# Fitting a minibinder to the helical face of a nuclease

The surface this binder covered was mostly helical, a stretch of valine and methionine side chains bordered by histidines and charged residues. A short strand and loop lay at one end, and a basic loop at the other. It belonged to a putative pre-16S rRNA nuclease from Micrococcales, and the binder was a 64-residue miniprotein that laid two helices across it.

Target sequence: MPAGHEQNLSEGLPRGVRLGVDVGDVRVGLARSDLDGMIATPVETLERDTSVRRVAEEARELDAHVIMVGLPRSLNGAEGAAAQKARAFAAELVTLLSGQEPEIEVRLIDERLTTVSAHKALHSSGRKGRKHRQVVDQVAAVMILQQALDTERSTGARSGERVQAPAVPDTTQEDT

Starting binder: MNAQQYKDLYMAQGREIVLLMELADDAEGSPESERSRQRFDKAIADFFETQEKYTAAVEREAAQ

The structures and binding effects described here, however plausible, were computed rather than measured. Each trial edited the baseline, meaning the best design up to that point, and was compared with it.

## The central helix and the strand beside it

The first trial, G14→L, was predicted to weaken binding greatly. On the binder's first helix, G14 had only grazed the target's V139 and M143. With leucine there, the complex could not be modelled reliably, leaving no new contacts to inspect. The helices probably came too close at this spot to admit a large side chain.

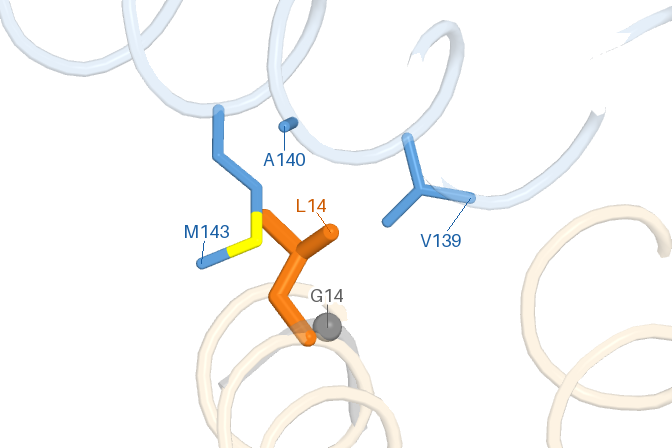
G14→L laid onto the earlier pose near target V139, A140 and M143, with the old side chain gray, the new one orange and target residues blue. These views use one predicted model apiece and draw its polar contacts as dashes; some don't hold up in repeat predictions, and the text doesn't count them.

Y54→L, on the second helix, was predicted to weaken binding. The tyrosine had rested against target I39 and hydrogen-bonded to the backbone of target M38. Leucine kept the nonpolar contact but had no hydroxyl for the bond, and the binder settled differently, suggesting that tyrosine had helped to position it.

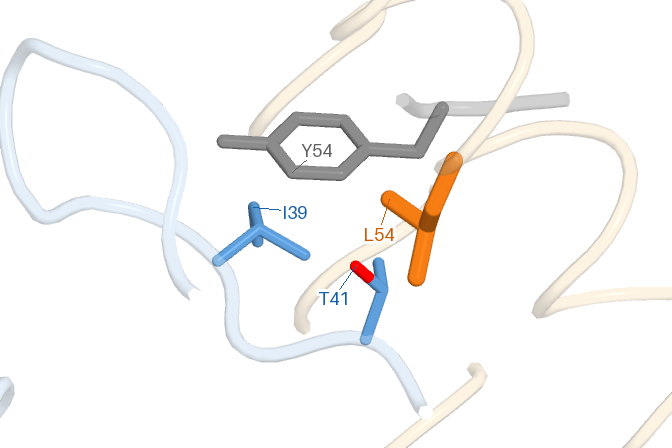
Y54→L near target I39 and T41, with the old binder laid onto the new pose.

V18→H + Q51→V left predicted binding about the same. On the first helix, position 18 exchanged the target's L113 and T114 for V116, H119 and V136. On the second, position 51 gave up a hydrogen bond to the backbone of target A40 and leaned on target T41. Either both edits mattered little or their effects cancelled, and neither was kept.

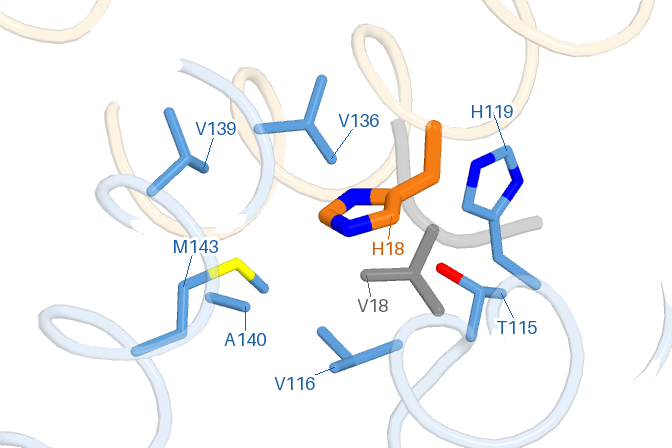
V18→H among target residues including V116, H119 and V136.

T55→I made no appreciable difference to predicted binding. This second-helix threonine had skimmed the target's I39 and T41, whereas isoleucine sat firmly against I39. The added nonpolar contact apparently offered little at this edge of the site, and the starting design remained the baseline.

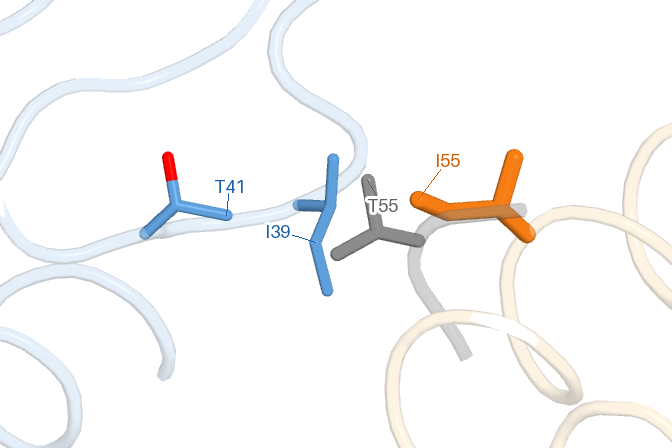
T55→I beside target I39 and T41.

## Along the target helix from H132 to Q146

F40→L was predicted to strengthen binding greatly. From the second helix, phenylalanine had pressed on the target's H132 and V136, while leucine touched only H132. Elsewhere, binder Y10 gained packing against target Q146, and binder F48 against target P42. Removing a bulky, rigid ring may have let the whole binder sit better. This variant became the baseline.

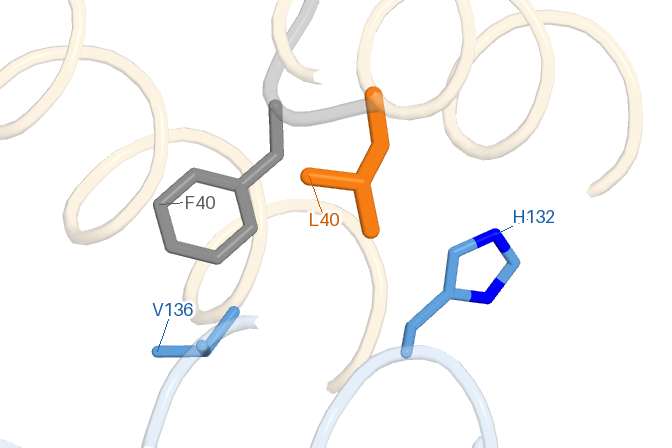
F40→L beside target H132 and V136.

With Y10→L, predicted binding was essentially unchanged. The first-helix tyrosine had both packed against and hydrogen-bonded to target Q146, and leucine found no lasting partner. Binder V58 picked up target I39, which may have compensated, or the glutamine contact may have been worth little. Tyrosine stayed.

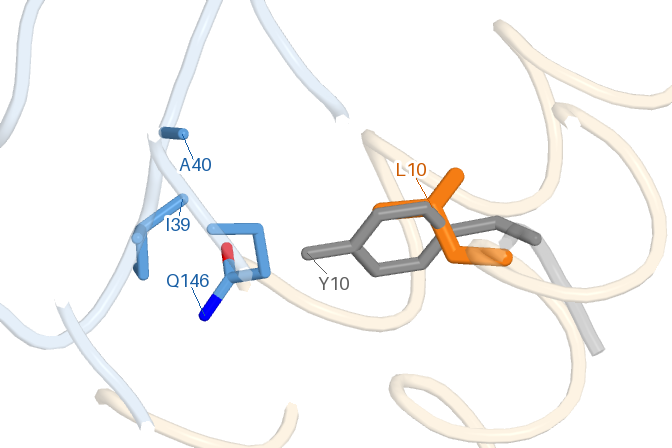
Y10→L near target I39, A40 and Q146.

The trial of V18→Y was predicted to weaken binding. In this baseline, valine only brushed the target's H119 and V136, whereas tyrosine reached its V116, K120, V136 and A140. The broader contact did not explain the outcome, although fitting in a large ring and its polar hydroxyl may have carried a cost.

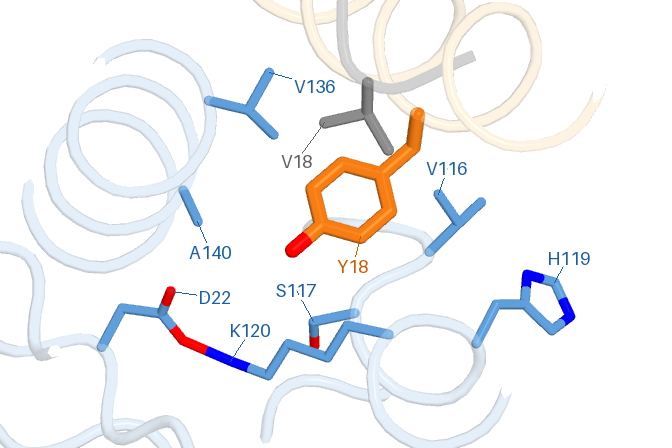
V18→Y among target residues including V116, H119, K120, V136 and A140.

G14→A was predicted to strengthen binding. Where glycine had hardly reached the target, alanine's methyl group nestled against its M143. Nearby, binder Y10 moved its hydrogen bond from target Q146 to the backbone of target A40 and met target V142, while binder K7 lost packing against target Q146 and D150.

Alanine favors a helix more than glycine does, and it probably filled a gap too small for leucine. The edit joined F40→L in the baseline.

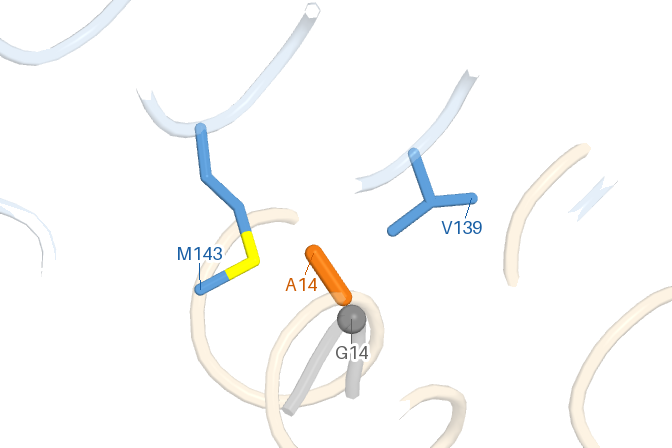
G14→A beside target V139 and M143.

## Around target V135 and P42

I44→L was predicted to weaken binding. Both side chains reached from the second helix to target V135, so the contacts gave no clear reason. The two are isomers, but isoleucine branches closer to the backbone, and that shape may have fitted better.

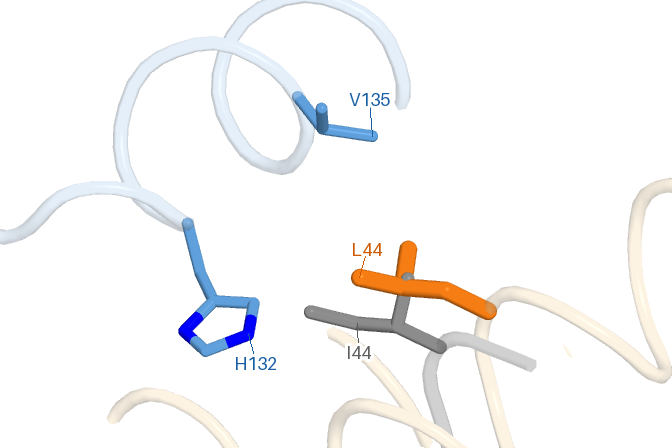
I44→L beside target H132 and V135.

One helical turn along, F48→L was expected to weaken binding. The phenylalanine ring had lain against target P42, while leucine held no consistent contact. Aromatic faces often pair well with proline rings, and leucine probably lacked the reach and flat surface to substitute.

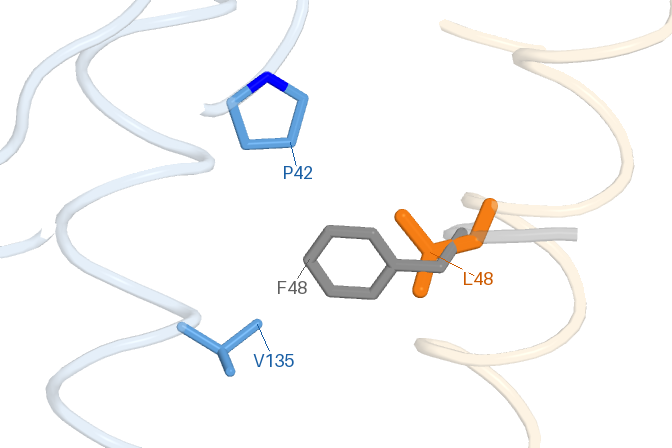
F48→L near target P42 and V135.

Together, Y10→S + L40→N were predicted to weaken binding sharply. Serine lost the tyrosine's hold on the target's A40 backbone and V142, and asparagine lost the leucine's contact with target H132. These small polar residues thus removed packing from both binder helices, and the loss could not be assigned to either alone. The earlier tolerance of Y10→L did not settle the matter, since the tyrosine had since changed partners.

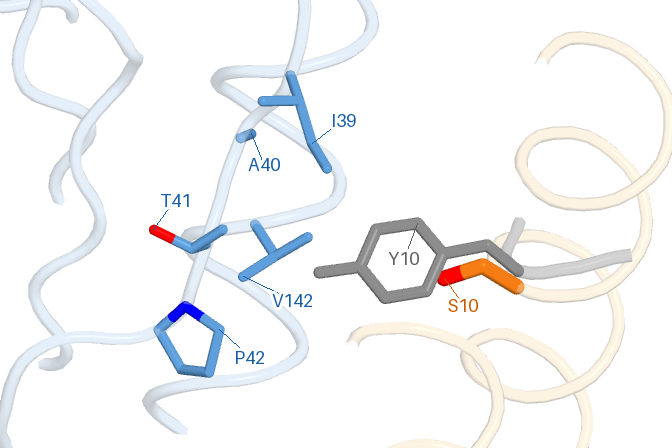
Y10→S near target I39, A40, T41, P42 and V142.

## The histidine-rich rim and its neighbors

D25→E, on the first helix, left predicted binding roughly level. Aspartate had formed a salt bridge with target R133. Glutamate, with the same charge on a longer arm, lay against target H123 instead. The exchange appeared to be an even one, and aspartate was retained.

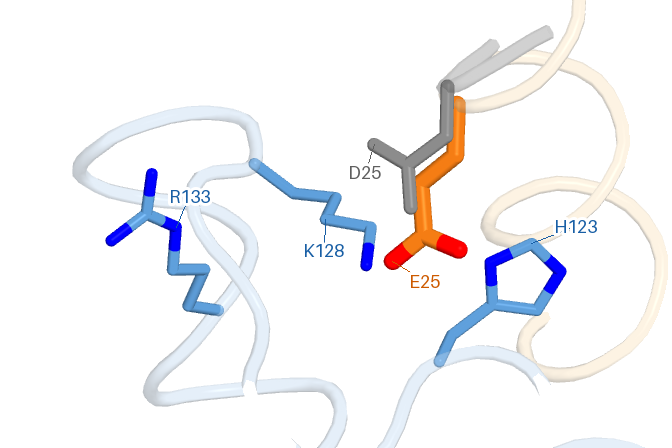
D25→E near target H123, K128 and R133.

For I44→V, the prediction was weaker binding. Valine still met target V135 and shared isoleucine's branching, but was one carbon smaller. Taken with the leucine result, this suggested that both length and shape mattered here.

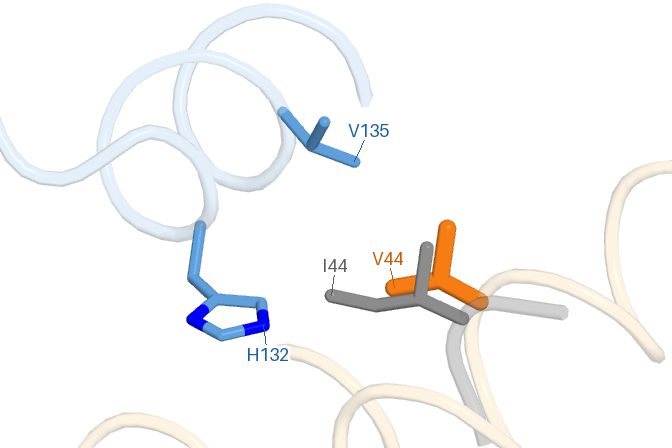
I44→V beside target H132 and V135.

E22→I + S36→T was predicted to strengthen binding. On the first helix, glutamate had lacked a stable partner, whereas isoleucine lay against the target's H119 and L122, whose ring and hydrocarbon surfaces suit a nonpolar neighbor. Position 36, on the second helix, had no persistent contact before or after. Next to it, binder R37 gained packing on target K128 but also approached the like charge of target R133.

The new isoleucine contacts were the most visible explanation, though neither edit was tested alone. Both entered the baseline.

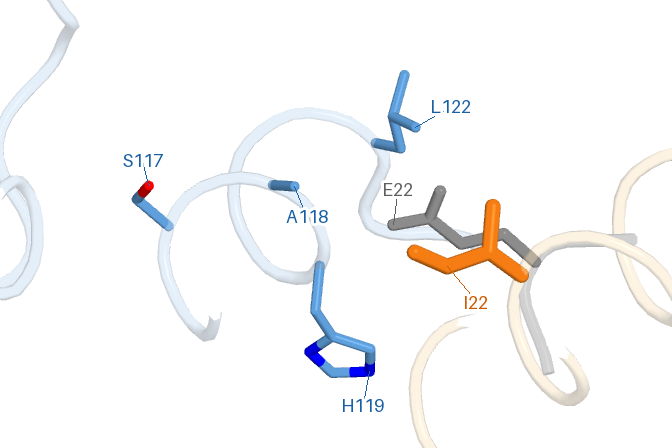
E22→I near target S117, A118, H119 and L122.

I44→H was predicted to weaken binding severely. Histidine still touched target V135, but set a polar ring against a hydrocarbon side chain. Farther away, binder I22 lost target L122, binder D25 lost its salt bridge to target R133, and binder R37 stopped packing on target K128. A poor local fit seemed to have disturbed the rim as well.

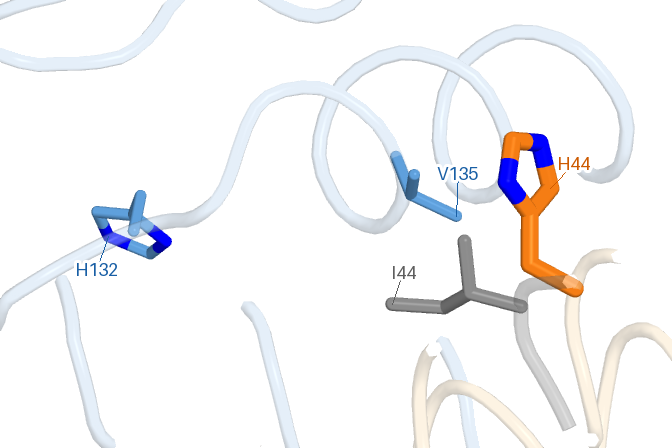
I44→H beside target H132 and V135.

After D41→S, predicted binding stayed much as it was. Serine preserved this second-helix position's hydrogen bond to target H132, and binder E28 gained a salt bridge with target R127. A negative charge at position 41 therefore appeared unnecessary, but the edit was not carried forward.

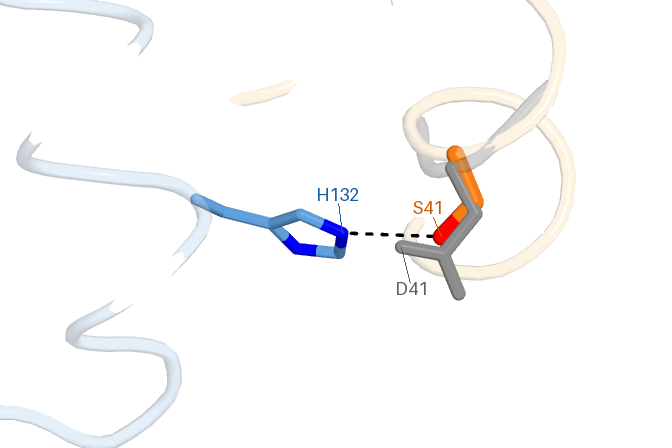
D41→S beside target H132.

## The interface as a whole

The best design carried G14→A + E22→I + S36→T + F40→L. It was predicted to bind far more strongly than the start, and its interface was modelled with confidence.

Final binder: MNAQQYKDLYMAQAREIVLLMILADDAEGSPESERTRQRLDKAIADFFETQEKYTAAVEREAAQ

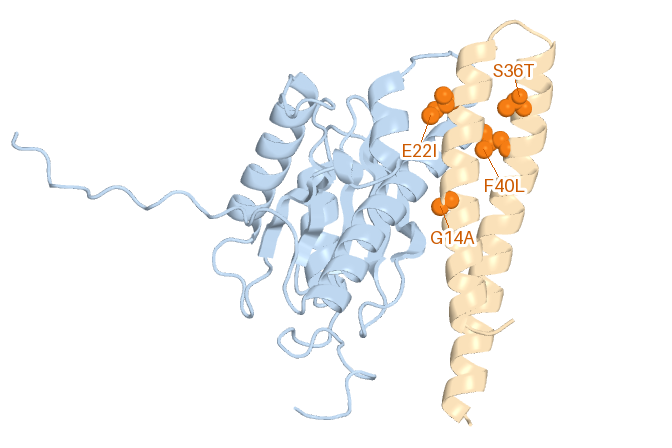
The whole final complex, with the target pale blue, the binder pale orange and side chains that differ from the start as orange spheres.

The predictions favored a nonpolar core with carefully sized side chains: alanine at binder position 14 against target M143, leucine at 40 against target H132, and isoleucine at 44 against target V135. Binder M11, I17, M21 and F47 also lay along that target helix, though they were never varied. By the target's strand, aromatics fared better than leucine, with binder F48 on target P42 and binder Y54 on target I39. At the rim, the favored design set isoleucine at 22 against the target's H119 and L122, in company with threonine at 36.

Polar positions 25 and 41 each tolerated another polar residue. The predictions disfavored large side chains at 14, tyrosine at 18, phenylalanine at 40, small polar residues at 10 and 40 together, and every replacement tried at 44. On this surface, predicted binding appeared to depend more on how well a side chain fitted than on how many target residues it touched.